The target is the DksA C4-type domain-containing protein from Odoribacter splanchnicus.

Target sequence: MNGKICALDEFKEFLKQLVESGRLEGTELGVAKLVLGKGYGVLSPEQMKVFDRMIDTNVIENCQRCGVPIPWEEMFIAIDNGGYCCYCQHMMEKIEKE

Starting nanobody, numbered sequentially along its chain: QVQLVESGGGLVQAGGSLRLSCGASGTSVFIGSAGWYRQASGKQRELVASISLSGSTDYADSVKGRFTISRDNAKNTVYLQMNSLKPEDTAVYYCKARVFTSRGIASYWGQGTQVTVSS

Here is the predicted structure of the unmutated complex.
Amino acid sequence: MNGKICALDEFKEFLKQLVESGRLEGTELGVAKLVLGKGYGVLSPEQMKVFDRMIDTNVIENCQRCGVPIPWEEMFIAIDNGGYCCYCQHMMEKIEKE
Amino acid sequence: QVQLVESGGGLVQAGGSLRLSCGASGTSVFIGSAGWYRQASGKQRELVASISLSGSTDYADSVKGRFTISRDNAKNTVYLQMNSLKPEDTAVYYCKARVFTSRGIASYWGQGTQVTVSS
């Protein structure tokens, strides 16, 4: 079966957030929109390289505080908060108020 | 749960060939970048070959020209074609990969497959 990345509903929601946020520009934006519309499997080899780099530059694998993998539903927030999962962000905000 | 499963190992005579496969178990998973590592008895684990999501490859000097890493995204599988095998290639071979899962991207190791090259 092809297009397995696009079968991940959680990843597709993250990709939609990136596209709608204005964080992506130029070729990366075009490739992201193509993946959302038609799936990963339609990408040319050059478009696959753009996609690979987009993932490398925009995705945080592990929380910077606890080291746990960041779920796709938390990923867009993690990009903005410096790389923390929701739990660690909450713990850090709680400490700051005290 | 996501697991990487290696296959294709075995006993082969020097000069022979083997093809290793690494697949990801589980639903809605996709292998990103991946690599093959090997660990000979009494030695540290070493990188043999790596492949990016887009298909770019790199090799340890000891295997260049003899081993080829490749991927088949439709089958969600990474391969290591090993040709001109030498007794020095005897080791447990492990797949390591970054995997897209419902919980983000995470790295996994396989359990290993034994490759034994006899003279």

All structures and effects on binding here are computed, and none has been tested at the bench.

Trial 1. The binder's T101, in CDR3, makes a backbone hydrogen bond with target W72. Is binding diminished in the T101->K variant?

Prediction: Yes, greatly diminished. No reliable complex emerges. A long, charged lysine may disturb the loop's fit against W72.

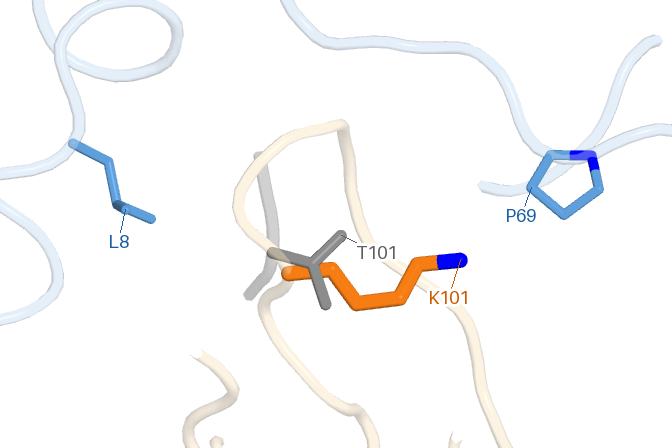
T101->K with target L8 and P69, showing the old side chain in gray, the new one in orange and target residues in blue. Dashes in these pictures mark polar contacts in a single prediction; the text follows the consensus of the predictions, so the two can differ.

Trial 2. In CDR3, R103 and G104 brush target I70, P71 and W72, and R103 also grazes P69. Does R103->F/G104->P bring stronger binding than the reference, the best design so far?

Prediction: No, binding weakens sharply. The variant has no convincing placement. Proline may restrict the loop, though either edit could be responsible.

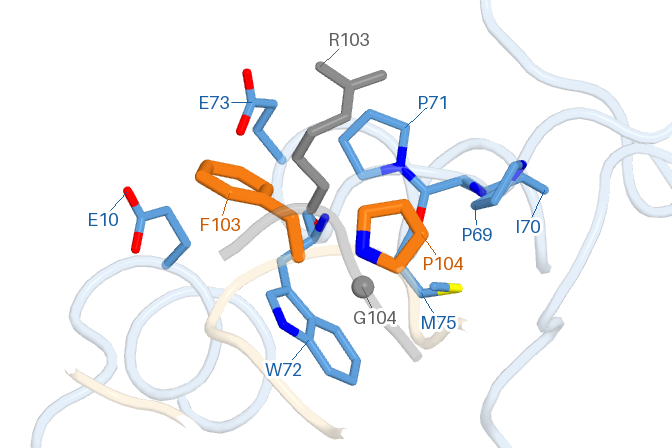
R103->F/G104->P overlaid on the reference pose, with target E10, P69, I70, P71, W72, E73 and M75.

Trial 3. S54 in CDR2 rests against target K49 and D52 and hydrogen-bonds to D52. Does binding rise after S54->L?

Prediction: No, it falls steeply. The binding mode becomes uncertain. This design may depend on serine for its polar hold on D52.

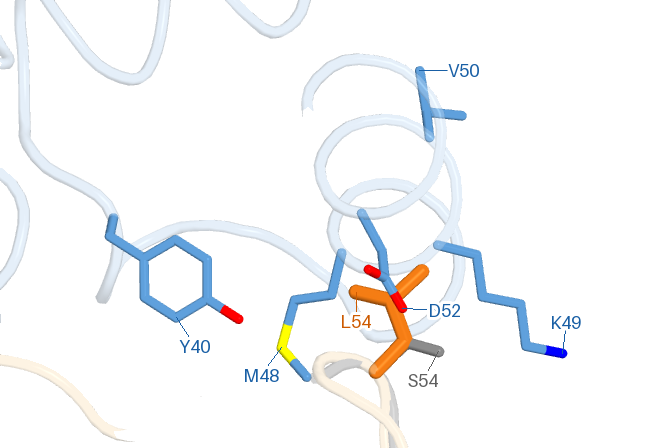
S54->L overlaid on the reference pose, with target Y40, M48, K49, V50 and D52.

Trial 4. What happens to binding if we go with S54->Q, swapping that same partner of target D52 for a longer polar residue?

Prediction: It gets much weaker. Again, no dependable complex appears. Polarity alone seems insufficient, perhaps because glutamine cannot reproduce serine's geometry.

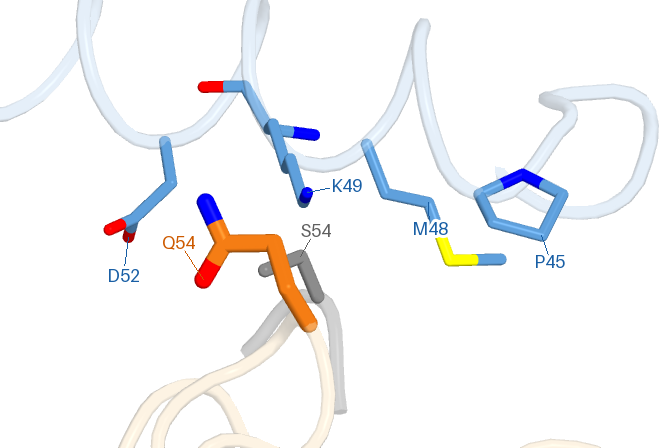
S54->Q with target P45, M48, K49 and D52.

Trial 5. CDR2's L53 lies against target F51 and D52, while CDR3's R98 forms salt bridges with D56 and E61. Is binding diminished by L53->I/R98->I?

Prediction: Yes, severely. The binder cannot be placed reliably. Losing arginine's charge is a plausible cause, but the edits are not tested separately.

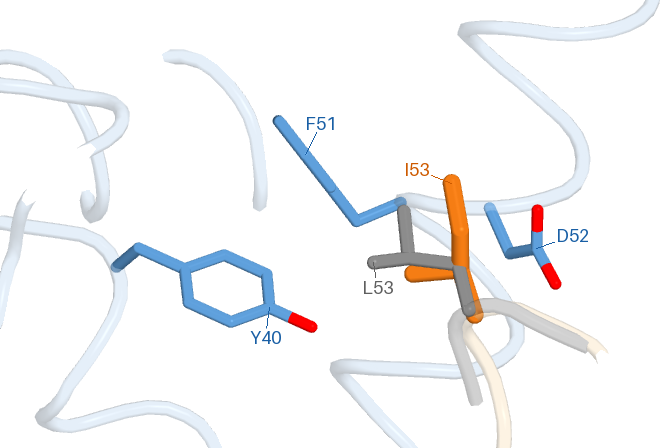
L53->I overlaid on the reference pose, with target Y40, F51 and D52.

Trial 6. The binder's R103 only skims target residues P69 through W72. Does R103->I strengthen binding?

Prediction: No, binding weakens. Isoleucine still brushes I70, P71 and W72, but binder S54 loses its packing and hydrogen bonds with target D52. The local contacts don't explain that remote change.

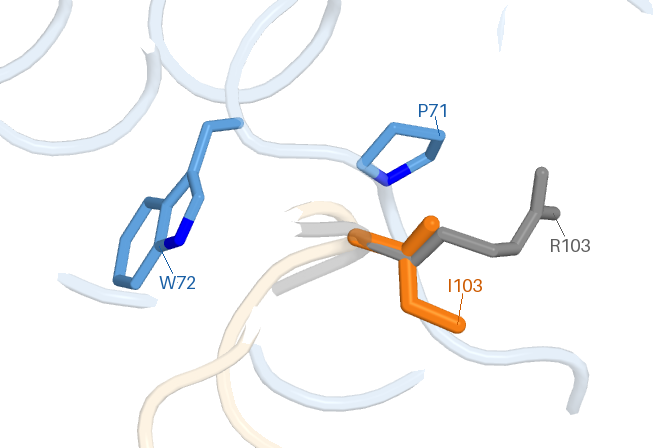
R103->I with target P71 and W72.

Trial 7. I105 in CDR3 sits against target V59, E61 and W72. Does binding rise after I105->L?

Prediction: Yes, it rises substantially, and this variant becomes the reference. Leucine keeps V59 and W72, though not E61, and binder F100 gains contact with target F11. Moving the side chain's branch point may let the hydrophobic cluster settle more snugly.

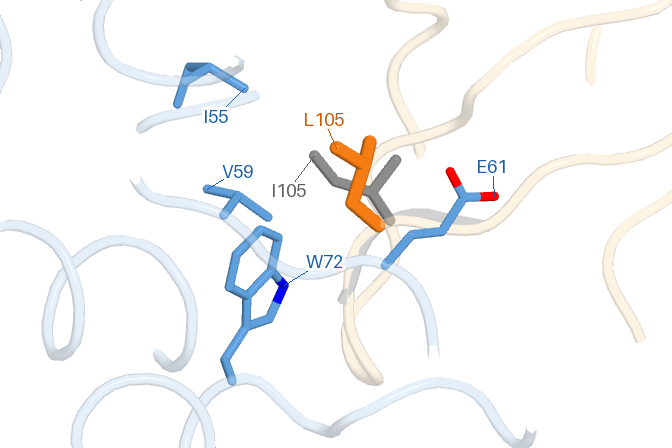
I105->L with target I55, V59, E61 and W72.

Trial 8. CDR3's F100 nestles among target I5, F11, I55 and W72. What happens to binding with F100->R?

Prediction: It gets far weaker. No credible bound arrangement remains, probably because a charged group suits this hydrophobic patch poorly.

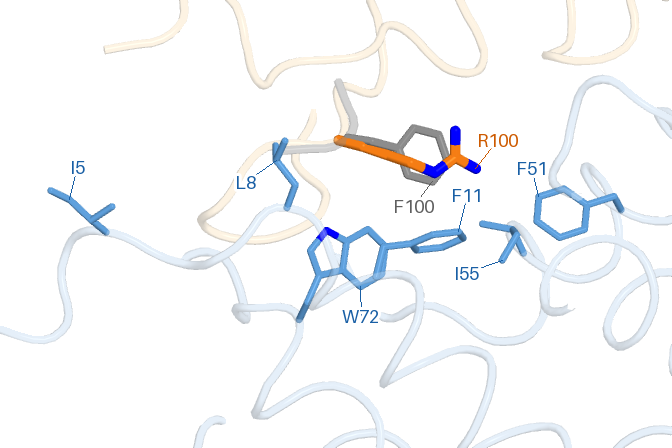
F100->R with target I5, L8, F11, F51, I55 and W72.

Trial 9. In CDR1, S28 grazes target L8 and G32 has no consistent partner. CDR3's G104 brushes target I70, P71 and W72. Is binding diminished in the S28->T/G32->K/G104->Y variant?

Prediction: No, it is enhanced, and all three edits join the reference. K32 packs against target D52 and I55 and forms salt bridges with D52 and D56. Y104 meets target P69, while T28 makes no lasting contact. Binder R103 gains a backbone-to-backbone hydrogen bond with target W72, and binder S54 lets go of D52. Lysine may take over serine's anchoring role, although no edit can be credited alone.

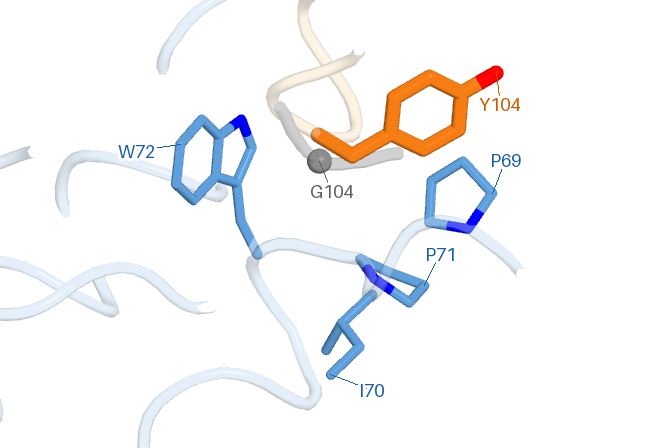
G104->Y with target P69, I70, P71 and W72.

Trial 10. The binder's K32 now engages target D52, I55 and D56, its CDR2 residue S52 grazes D52, and its R103 bonds to W72's backbone. Does K32->H/S52->N/R103->G bring stronger binding?

Prediction: No, binding weakens greatly. H32 touches I55 and hydrogen-bonds to D52, but the salt bridges vanish. N52 and G103 preserve their predecessors' contacts, while binder L105 loses a contact it had regained with target E61. Histidine's mostly neutral ring is a likely contributor.

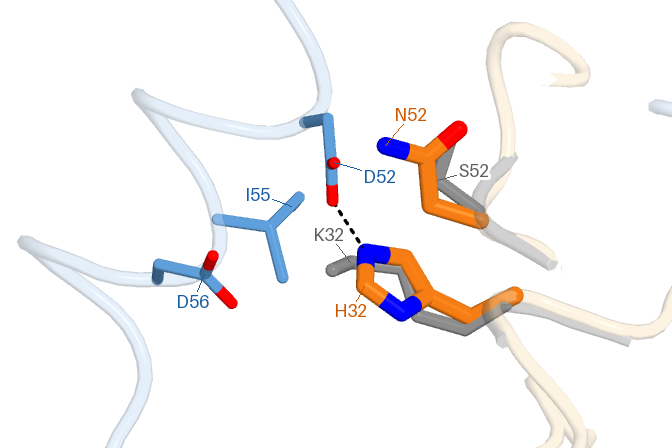
K32->H/S52->N with target D52, I55 and D56.

Trial 11. CDR1's V29 touches target K4 and L8. In CDR3, R103 bonds to target W72, and L105 contacts V59, E61 and W72. Does binding rise after V29->L/R103->H/L105->F?

Prediction: No, it falls. L29 keeps only L8, H103 adds a hydrogen bond to target E10, and F105 retains leucine's partners. Binder F30 and L53 gain contacts, but K32 stops packing against target D52 and R98 loses its salt bridge to D56. The larger ring at 105 may displace that arginine.

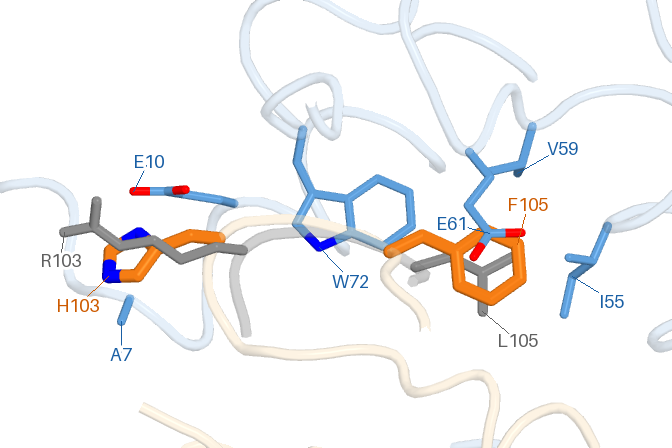
R103->H/L105->F with target A7, E10, I55, V59, E61 and W72.

Trial 12. Binder K32 pairs with target D52 and D56, and binder R103 holds W72's backbone. What happens if we go with K32->R/R103->Q?

Prediction: Binding gets weaker. R32 keeps the salt bridges and the I55 contact and hydrogen-bonds to D52's backbone, while Q103 keeps the W72 bond. These contacts offer no clear explanation.

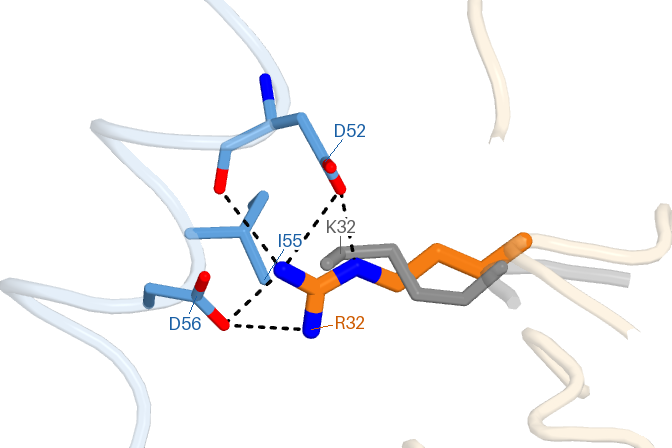
K32->R with target D52, I55 and D56.

Trial 13. CDR1's F30 grazes target F51, binder S54 rests on M48 and K49, and binder L105 contacts V59, E61 and W72. Is binding diminished by F30->N/S54->M/L105->Q?

Prediction: Yes, diminished. N30 has no stable partner, and M54 adds target P45. Q105 keeps W72 but trades V59 and E61 for a hydrogen bond to D56. Binder K32 and L53 lose packing against target I55 and F51, respectively. Reduced hydrophobic contact may outweigh the gains.

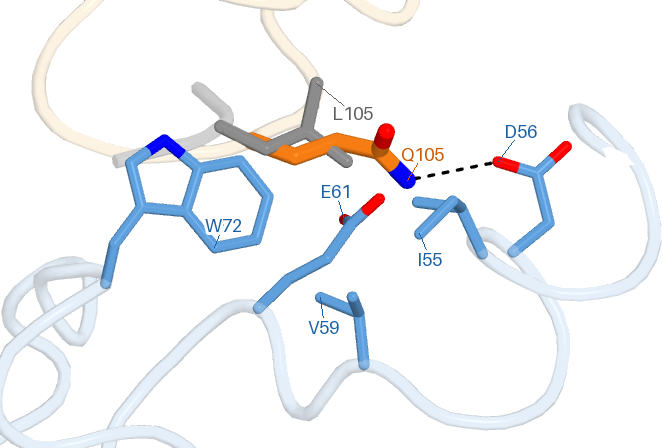
L105->Q with target I55, D56, V59, E61 and W72.

Trial 14. Does L105->Y, replacing only the leucine against target V59, E61 and W72, bring stronger binding than the reference?

Prediction: No, binding weakens. Tyrosine adds target I55, and binder L53 and Y104 gain contacts too. Yet R98 loses its salt bridge to target D56, as in the variant carrying F105, suggesting that an aromatic ring here disrupts a valuable charge pair.

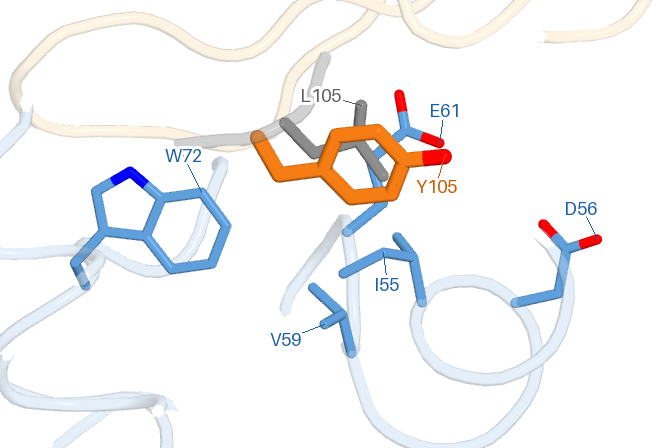
L105->Y with target I55, D56, V59, E61 and W72.

Trial 15. In CDR3, F100 contacts target L8, F11, I55 and W72, S102 touches target A7, and R103 bonds to W72. Does binding rise after F100->K/S102->D/R103->K?

Prediction: No, it falls sharply. No trustworthy complex emerges. Charge at position 100 is again a suspect, though the other edits may contribute.

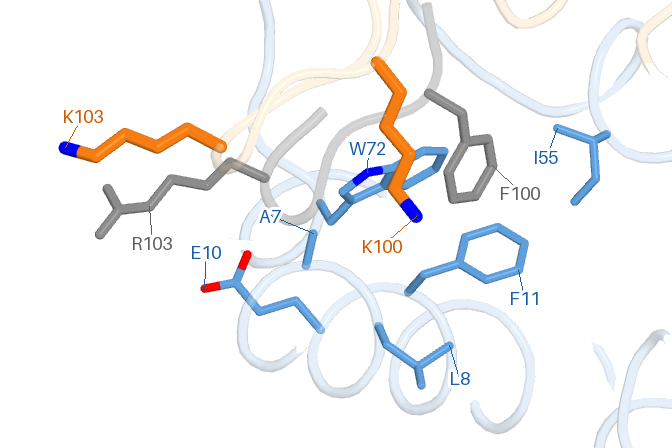
F100->K/R103->K with target A7, L8, E10, F11, I55 and W72.

Trial 16. CDR3's S107 hydrogen-bonds to target E61. What happens to binding with S107->K?

Prediction: Nothing really; it's roughly unchanged, and the reference keeps serine. Lysine only brushes E61. Either the hydrogen bonds matter little, or general charge attraction offsets their loss.

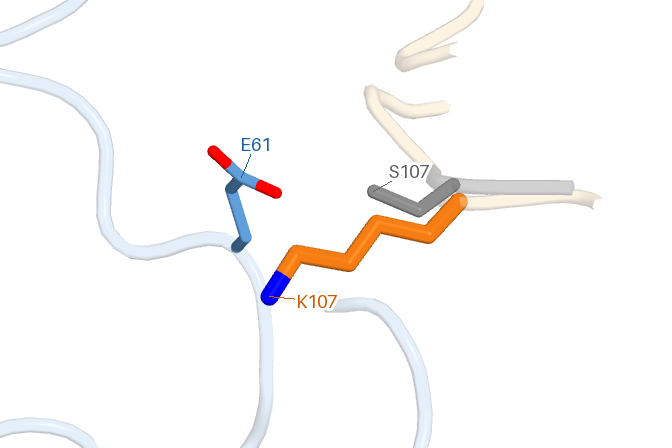
S107->K with target E61.

Trial 17. Binder V29 touches target K4 and L8, while binder S54 rests on M48 and K49. Is binding diminished in the V29->I/S54->I variant?

Prediction: No, it is enhanced, and both edits are kept. I29 shifts to target A7 and Y40, and I54 retains M48 and K49. Binder K32 and L53 lose packing against target D52 and F51, respectively. Either edit could drive the gain. With K32 supplying a salt bridge to D52, position 54 may now be free to turn hydrophobic.

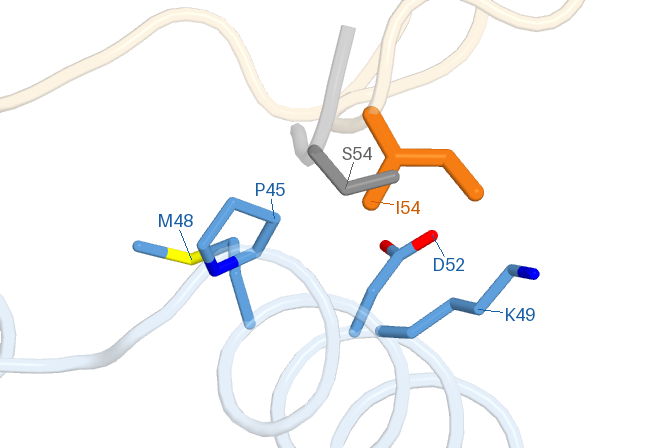
S54->I with target P45, M48, K49 and D52.

The best design overall carries S28->T/V29->I/G32->K/S54->I/G104->Y/I105->L. Its interface is modeled with confidence, and it is predicted to bind far better than the starting nanobody.

Final sequence: QVQLVESGGGLVQAGGSLRLSCGASGTTIFIKSAGWYRQASGKQRELVASISLIGSTDYADSVKGRFTISRDNAKNTVYLQMNSLKPEDTAVYYCKARVFTSRYLASYWGQGTQVTVSS

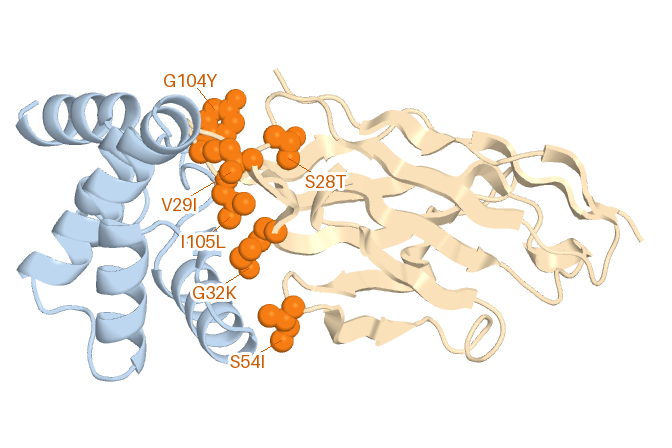
The final complex, with the target pale blue, the binder pale orange and side chains that differ from the start as orange spheres.

The predictions favor a hydrophobic core flanked by positive charge. Binder F100 covers target F11, I55 and W72, while leucine is the best residue tried at 105, against V59 and W72. Alongside, binder K32 and R98 pair with the target's acidic D52, D56 and E61, and binder T101 and R103 hold W72 through backbone hydrogen bonds.

Around that core, the favored design puts I29 and F30 against target Y40, L53 and I54 against M48, and Y104 against P69, though their individual contributions are unresolved. Position 54 appears to need serine until another residue anchors D52.

The predictions argue against positive charge at binder positions 100 or 101, aromatic rings at 105 and, less directly, replacing K32 or R98. Extra contacts are unlikely to help if they cost the core its fit or break a salt bridge beside it.